# Side-chain replacements in a minibinder against a Hyphomicrobiales dioxygenase domain protein

The target was the intradiol ring-cleavage dioxygenases domain-containing protein from Hyphomicrobiales.

Target sequence: MKQHLFLEAPRGERITVAGYVLDTRCRPVPRSLVEIWQADENGEYDRQGFRLRGHQFADEQGRWWFNTVVPALYPGRTRHFHFRVQRPGGDVLTTQLFFPGEPGNARDRIFDETLLMAVGPADDGQFARFDFVV

Starting binder sequence: RYYEELIEYLAENMTLKEMKLFLEFWEAWKKGDLDFVVSKETQRKINKALSYMGGDIDFDEFFAELKEYLKKQ

The two are predicted to dock like this:
């Protein structure tokens, strides 16, 4: 089952972003709360509505996923997603995930190569993978 | 408030029993109690409803409002 970030079909290239939430021993952390938000296909954030923002409790195997669109560049930043991740009873991890191969990665002060997603093609667009450690 | 719309969505898409289980799930979740388990279908309904919400959600505030709604039913 896929978690969609939108109630209406958005414009832009489709991407599924997925992964696990793991503890520091690489064990799945079921039902972790995963929160995503992003710029749209024009590089704009919907600060008053619900577009391209979402929450999900990861499944019993620690898996999470969102169906969304590839974010356009926001001025001054390389391409990215925003995330918050929290295990049950735990503290909030606030972070960003980055796309490989972006020219802006070298110039973005916030970029961190340990936060690169693995991105590749899928039947309906792109598929991006990243595992959070909490 | 924003949470009235989400609560109405829940009421249209799950039973009162399921909404009460969601509240209990949150209380267990806050304590880190992994022994409380809801069905896969209930978890799917919860996650679908959460995709309707945007921005920073104060879940304690939301569940307080859900609790008040459920008292009236």
């Amino acid at each position: 089952m896929k978690q969609h970030l939108f109630l209406e079909a958005p414009r832009g290239e489709r991407i599924t972003v997925a992964g696990y939430v793991l503890d520091t021993r690489c064990r799945p952390v079921p039902r972790s709360l995963v929160e995503i938000w992003q710029a749209d296909e024009n590089g704009e954030y919907d600060r008053q509505g619900f577009r391209l923002r979402g929450h999900q409790f990861a499944d019993e195997q620690g898996r999470w996923w969102f169906n969304t669109v590839v974010p356009a560049l926001y001025p001054g930043r390389t391409r990215h997603f925003h995330f918050r991740v929290q295990r049950p009873g735990g503290d909030v991890l606030t972070t960003q995930l980055f796309f490989p191969g972006e020219p802006g990665n070298a110039r973005d002060r916030i970029f961190d190569e340990t936060l690169l997603m693995a991105v590749g093609p899928a039947d309906d667009g792109q598929f991006a993978r990243f595992d959070f450690v909490v | 408030r924003y949470y009235e719309e989400l609560i109405e969505y829940l009421a249209e898409n799950m039973t009162l029993k399921e909404m009460k289980l969601f509240l209990e799930f949150w209380e267990a979740w806050k304590k880190g109690d992994l022994d409380f388990v809801v069905s896969k279908e209930t978890q799917r309904k919860i996650n679908k409803a959460l995709s309707y919400m945007g921005g920073d959600i104060d879940f304690d505030e939301f569940f307080a409002e859900l609790k008040e709604y459920l008292k009236k039913q």

All structures and binding effects described here were computed, and none were measured.

## Round 1: W29→F

Engineered into the starting design, W29→F preserved predicted binding. In the binder's second helix, W29 lay against target L33, F57, Q86, R87 and P88 and hydrogen-bonded to the backbone of target R31. Phenylalanine lost that bond but kept the packing and a backbone hydrogen bond with target G89, suggesting that the aromatic surface mattered more than the indole NH. The starting design remained the running best.

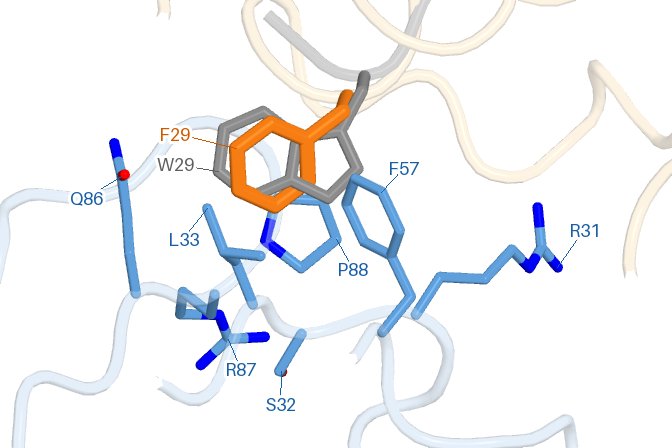
W29→F, with the old side chain gray, the new one orange, and target residues including L33, F57 and P88 blue. Each close-up shows one of several predicted models, with close polar atoms joined by dashes; the discussion ignores those that don't recur across predictions.

## Round 2: G32→R

The model indicated that G32→R weakened the interface. This loop glycine only grazed target P88 and G89, and the variant could not be placed reliably. The loop may need glycine's small size or backbone freedom, and G32 stayed.

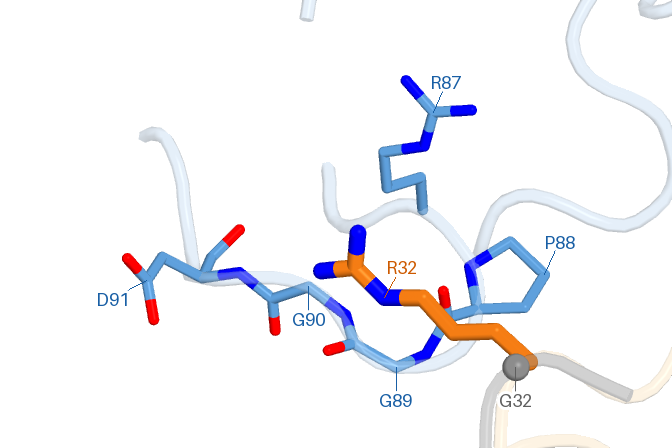
G32→R laid onto the earlier design's pose, beside target R87 through D91.

## Round 3: V38→I

With V38→I swapped in, the design was predicted to bind more strongly and became the running best. The loop valine had no consistent target contact, and isoleucine merely brushed target R31. Elsewhere, binder K40 met target E60 and binder D56 formed a salt bridge with target R53, while binder F36 lost its backbone hydrogen bond to target R31. The benefit may have come indirectly, through a shift of the loop.

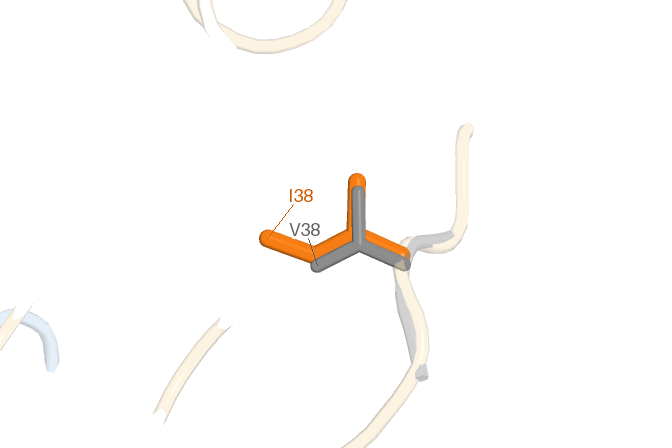
V38→I, with no target residue near enough to draw.

## Round 4: Y2→R/K30→G/L50→T

Built into the running best, Y2→R/K30→G/L50→T greatly loosened predicted binding and was discarded. Binder Y2 had rested on target F50, binder K30 had skimmed target G89, and binder L50, in the third helix, had covered target H55 and F57. The variant had no dependable bound structure. Lost packing or a glycine destabilizing the second helix could have been responsible, but the effects could not be separated.

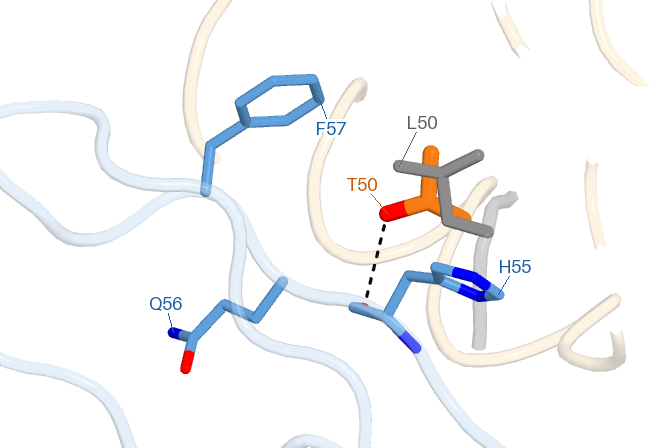
L50→T beside target H55, Q56 and F57.

## Round 5: K31→R

According to the model, K31→R left the interface about as strong as before. Both positive side chains, at the end of the second helix, scarcely reached target G89, as suits a peripheral position. Binder K40 lost contact with target E60 at no evident cost, and the running best was unchanged.

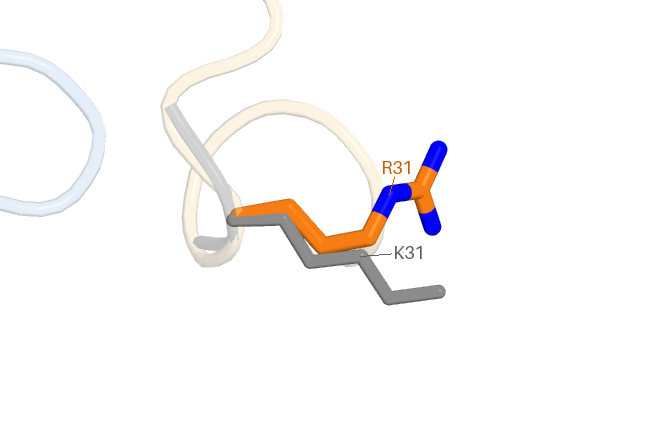
K31→R, with no target residue close enough to appear.

## Round 6: L50→Q

Swapping in L50→Q gave a far weaker predicted binder, with no reliable placement on the target. Leucine had offered a nonpolar surface to the rings of target H55 and F57, where a polar amide would probably shed water without adequate compensation. L50 was retained.

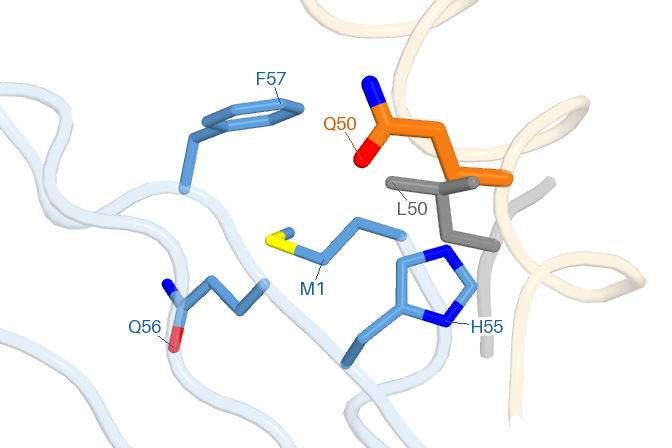
L50→Q with target M1, H55, Q56 and F57.

## Round 7: L50→N

Introduced into the running best, L50→N sharply loosened computed binding and was dropped. Again the model found no convincing complex. Both the longer and the shorter amide had now fared badly, supporting the inference that target H55 and F57 needed a hydrophobic partner here.

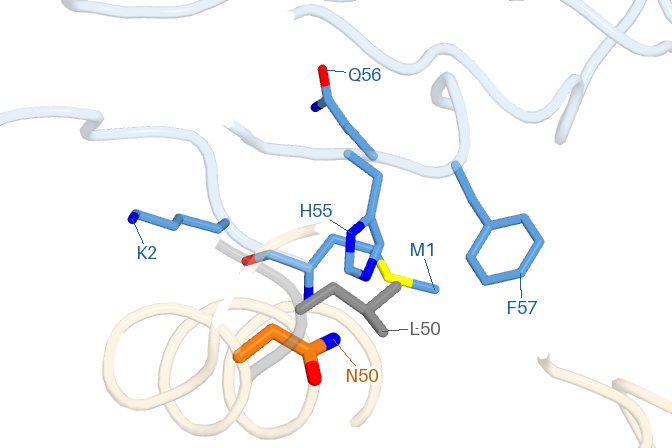
L50→N among target residues including H55, Q56 and F57.

## Round 8: D56→N

The model showed D56→N leaving interface strength essentially intact. In the loop after the third helix, binder D56 had formed a salt bridge with target R53 but also sat near the negative target E35. Asparagine made only glancing contact with those residues and target R84. Removing the charge may have cancelled an attraction and a repulsion together. The running best kept D56.

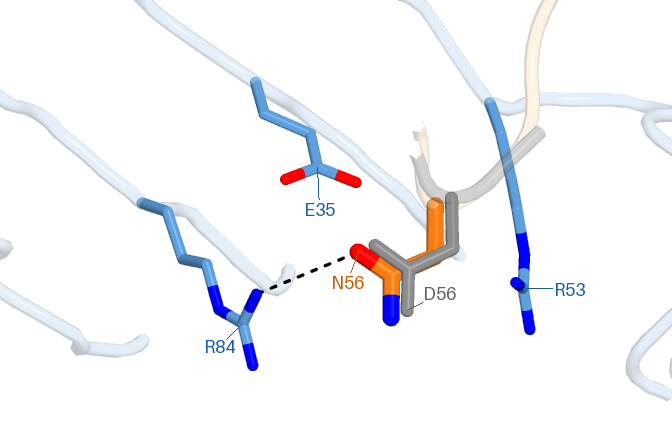
D56→N near target E35, R53 and R84.

## Round 9: F59→K

With F59→K in place, the design was expected to bind far more weakly. F59, in the binder's fourth helix, had pressed against target L33 and H55, whereas the lysine variant had no well-defined binding position. A flexible, charged side chain was probably a poor substitute for a ring on this patch, and F59 stayed.

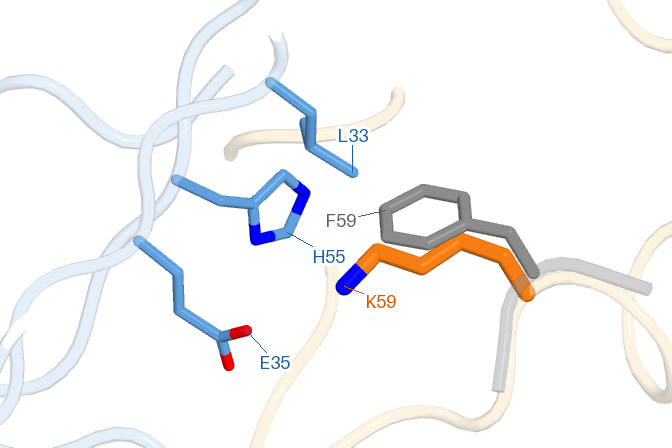
F59→K beside target L33, E35 and H55.

## Round 10: D56→E

Engineered into the running best, D56→E tightened predicted binding and was carried forward. Glutamate still lay against target R53, but made its salt bridge with target R84 and no longer crowded target E35. Binder G55 gained a backbone hydrogen bond with target F50, while binder K40 and Y52 lost contact with target E60 and L7, respectively. The extra methylene plausibly eased repulsion while keeping the attraction that asparagine had given up.

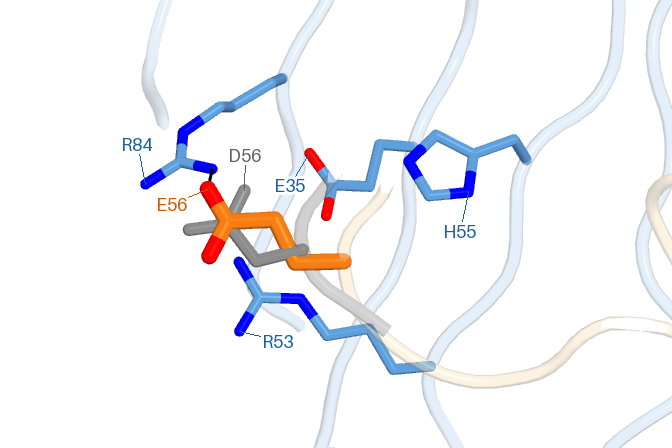
D56→E with target E35, R53, H55 and R84.

## Round 11: Q43→L

The model indicated that Q43→L strengthened the interface, making this the running best. In the third helix, binder Q43 had hydrogen-bonded to the backbone of target F57 and A58. Leucine instead packed against target F57, which lost its contact with binder F22, and binder Y2 settled against target F50. Nonpolar burial may have been worth more than hydrogen bonds for which water could compete.

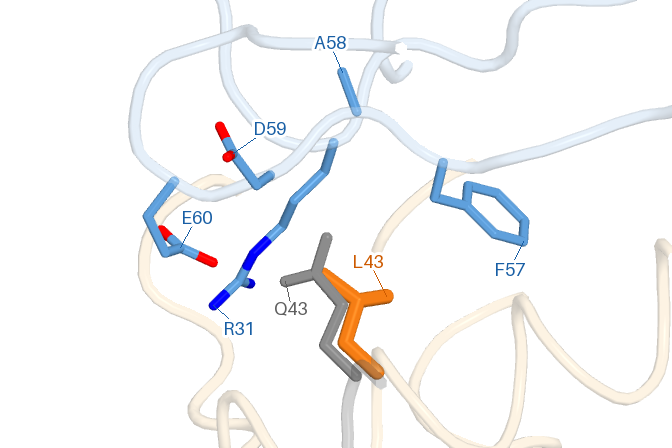
Q43→L beside target R31 and F57 through E60.

## Round 12: N47→Y

Swapping in N47→Y produced a much weaker predicted binder, and the replacement was set aside. Binder N47, also in the third helix, had fitted against target Q56 and F57 and hydrogen-bonded to the latter's backbone. No trustworthy complex emerged with tyrosine, which was probably too bulky to reproduce that close polar fit.

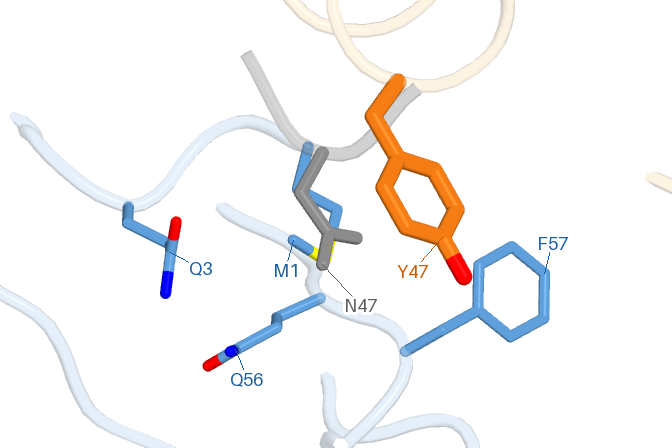
N47→Y with target M1, Q3, Q56 and F57.

## Round 13: W29→Q

Placed in the running best, W29→Q severely loosened modelled binding, leaving the binder's position uncertain. Glutamine can donate a hydrogen bond, but lacks the broad ring that had spanned target L33, F57 and Q86 through P88. Given the tolerance for phenylalanine, this pointed to a need for large hydrophobic packing, and W29 was kept.

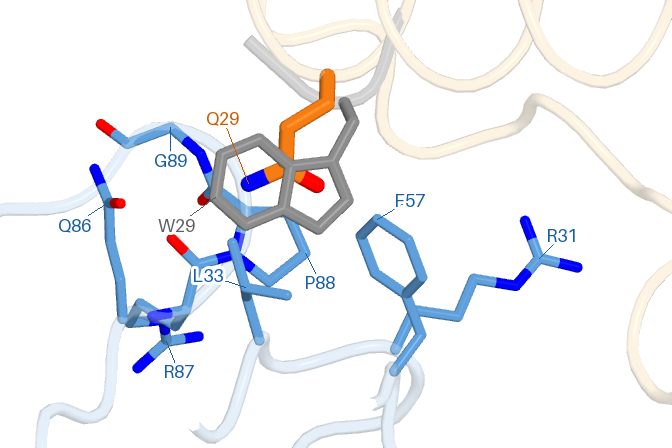
W29→Q laid onto the earlier design's pose, among target residues including R31, L33, F57 and P88.

## Round 14: F25→L/L34→R/E56→D

According to the model, F25→L/L34→R/E56→D weakened the interface, and it was not adopted. In the second helix, binder L25 still touched target R31 but, unlike phenylalanine, missed target F57, as did binder W26 and L43. Binder L34 had leaned on target P88, whereas arginine made a backbone hydrogen bond to target R31 and brought its positive charge near target R87. Binder D56 lost the salt bridge that glutamate was by then making with target R53, and again approached target E35. Repulsion and lost packing were both plausible causes, though only the preference for glutamate had been tested alone.

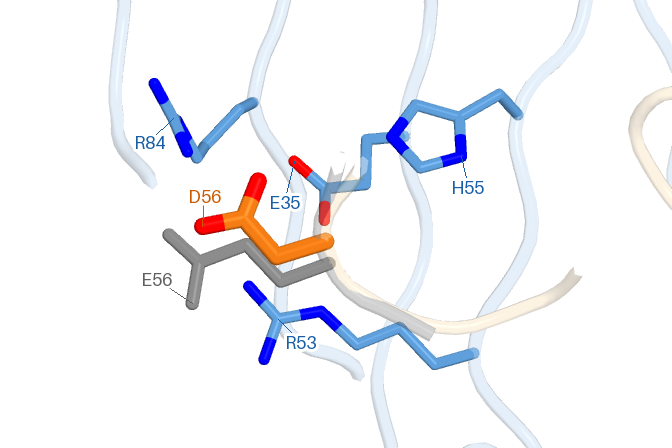
E56→D near target E35, R53, H55 and R84.

## Round 15: L34→W

With L34→W swapped in, predicted binding ended up far weaker, so L34 stayed. Tryptophan kept this loop's contact with target P88 and also reached target V29 and P30. Binder I57 gained a backbone hydrogen bond to target H55, while binder Y2 left target F50. These contacts did not explain so large a loss.

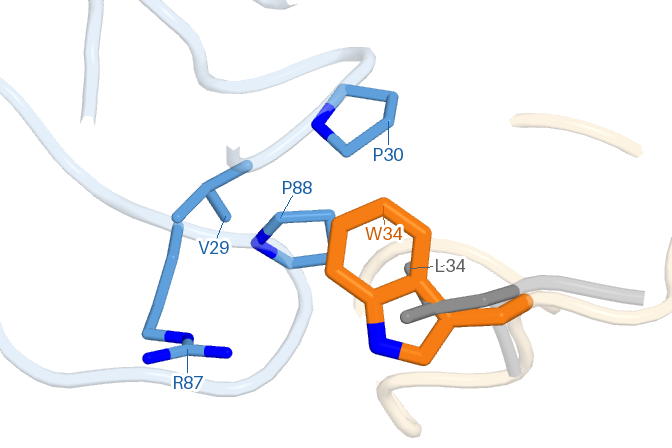
L34→W beside target V29, P30, R87 and P88.

## Round 16: F25→L/S51→N/M53→Y

Engineered into the running best, F25→L/S51→N/M53→Y tightened predicted binding and was adopted. In the third helix, binder S51 had touched target Q3, whereas asparagine hydrogen-bonded to the backbone of target H55 and packed against target F66. Binder position 53 made no lasting target contact before or after.

Binder L25 gave up target F57 and only grazed target R31, but binder F22 and W29, respectively, took up those contacts. Binder L43 moved from target F57 to D59, and binder Y2 and G55 lost their links to target F50 and R53. The new asparagine bond offered a reasonable explanation for the gain, but no variant isolated it.

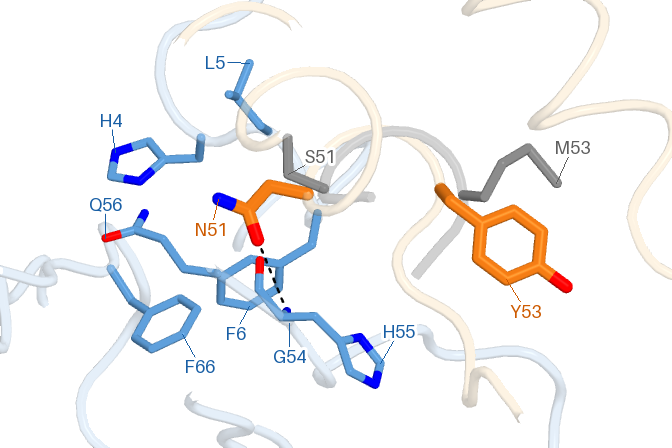
S51→N/M53→Y with target residues including L5, H55, Q56 and F66.

## The final design and the target's preferences

The design from round 16 was the best overall, with far stronger predicted binding than the start and a confidently modelled interface. It carried F25→L/V38→I/Q43→L/S51→N/M53→Y/D56→E.

Final binder sequence: RYYEELIEYLAENMTLKEMKLFLELWEAWKKGDLDFVISKETLRKINKALNYYGGEIDFDEFFAELKEYLKKQ

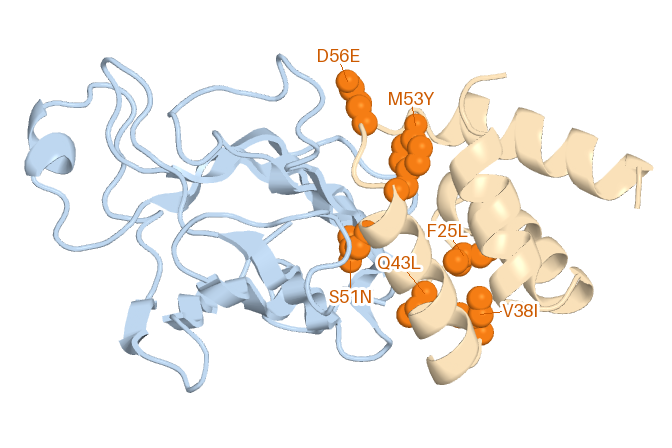
The whole final complex, with the target pale blue, the binder pale orange, and side chains that differ from the start as orange spheres.

The predictions favored a hydrophobic cover over the target's strand residues L33, H55 and F57. On the binder, this meant an aromatic ring at 29, leucine at 50 and phenylalanine at 59, supported by F22, W26, I46 and I57, which were never varied. Compact amides at binder positions 47 and 51 bonded to the target backbone, although N51 was tested only in combination. Around this center, the predictions preferred glutamate at 56, near target R53 and R84, along with leucine at 43 and isoleucine at 38.

They disfavored polar or charged replacements at binder positions 29, 50 and 59, and bulky replacements for binder G32, L34 and N47. More tentatively, they argued against placing negative charge beside target E35 or positive charge beside target R87.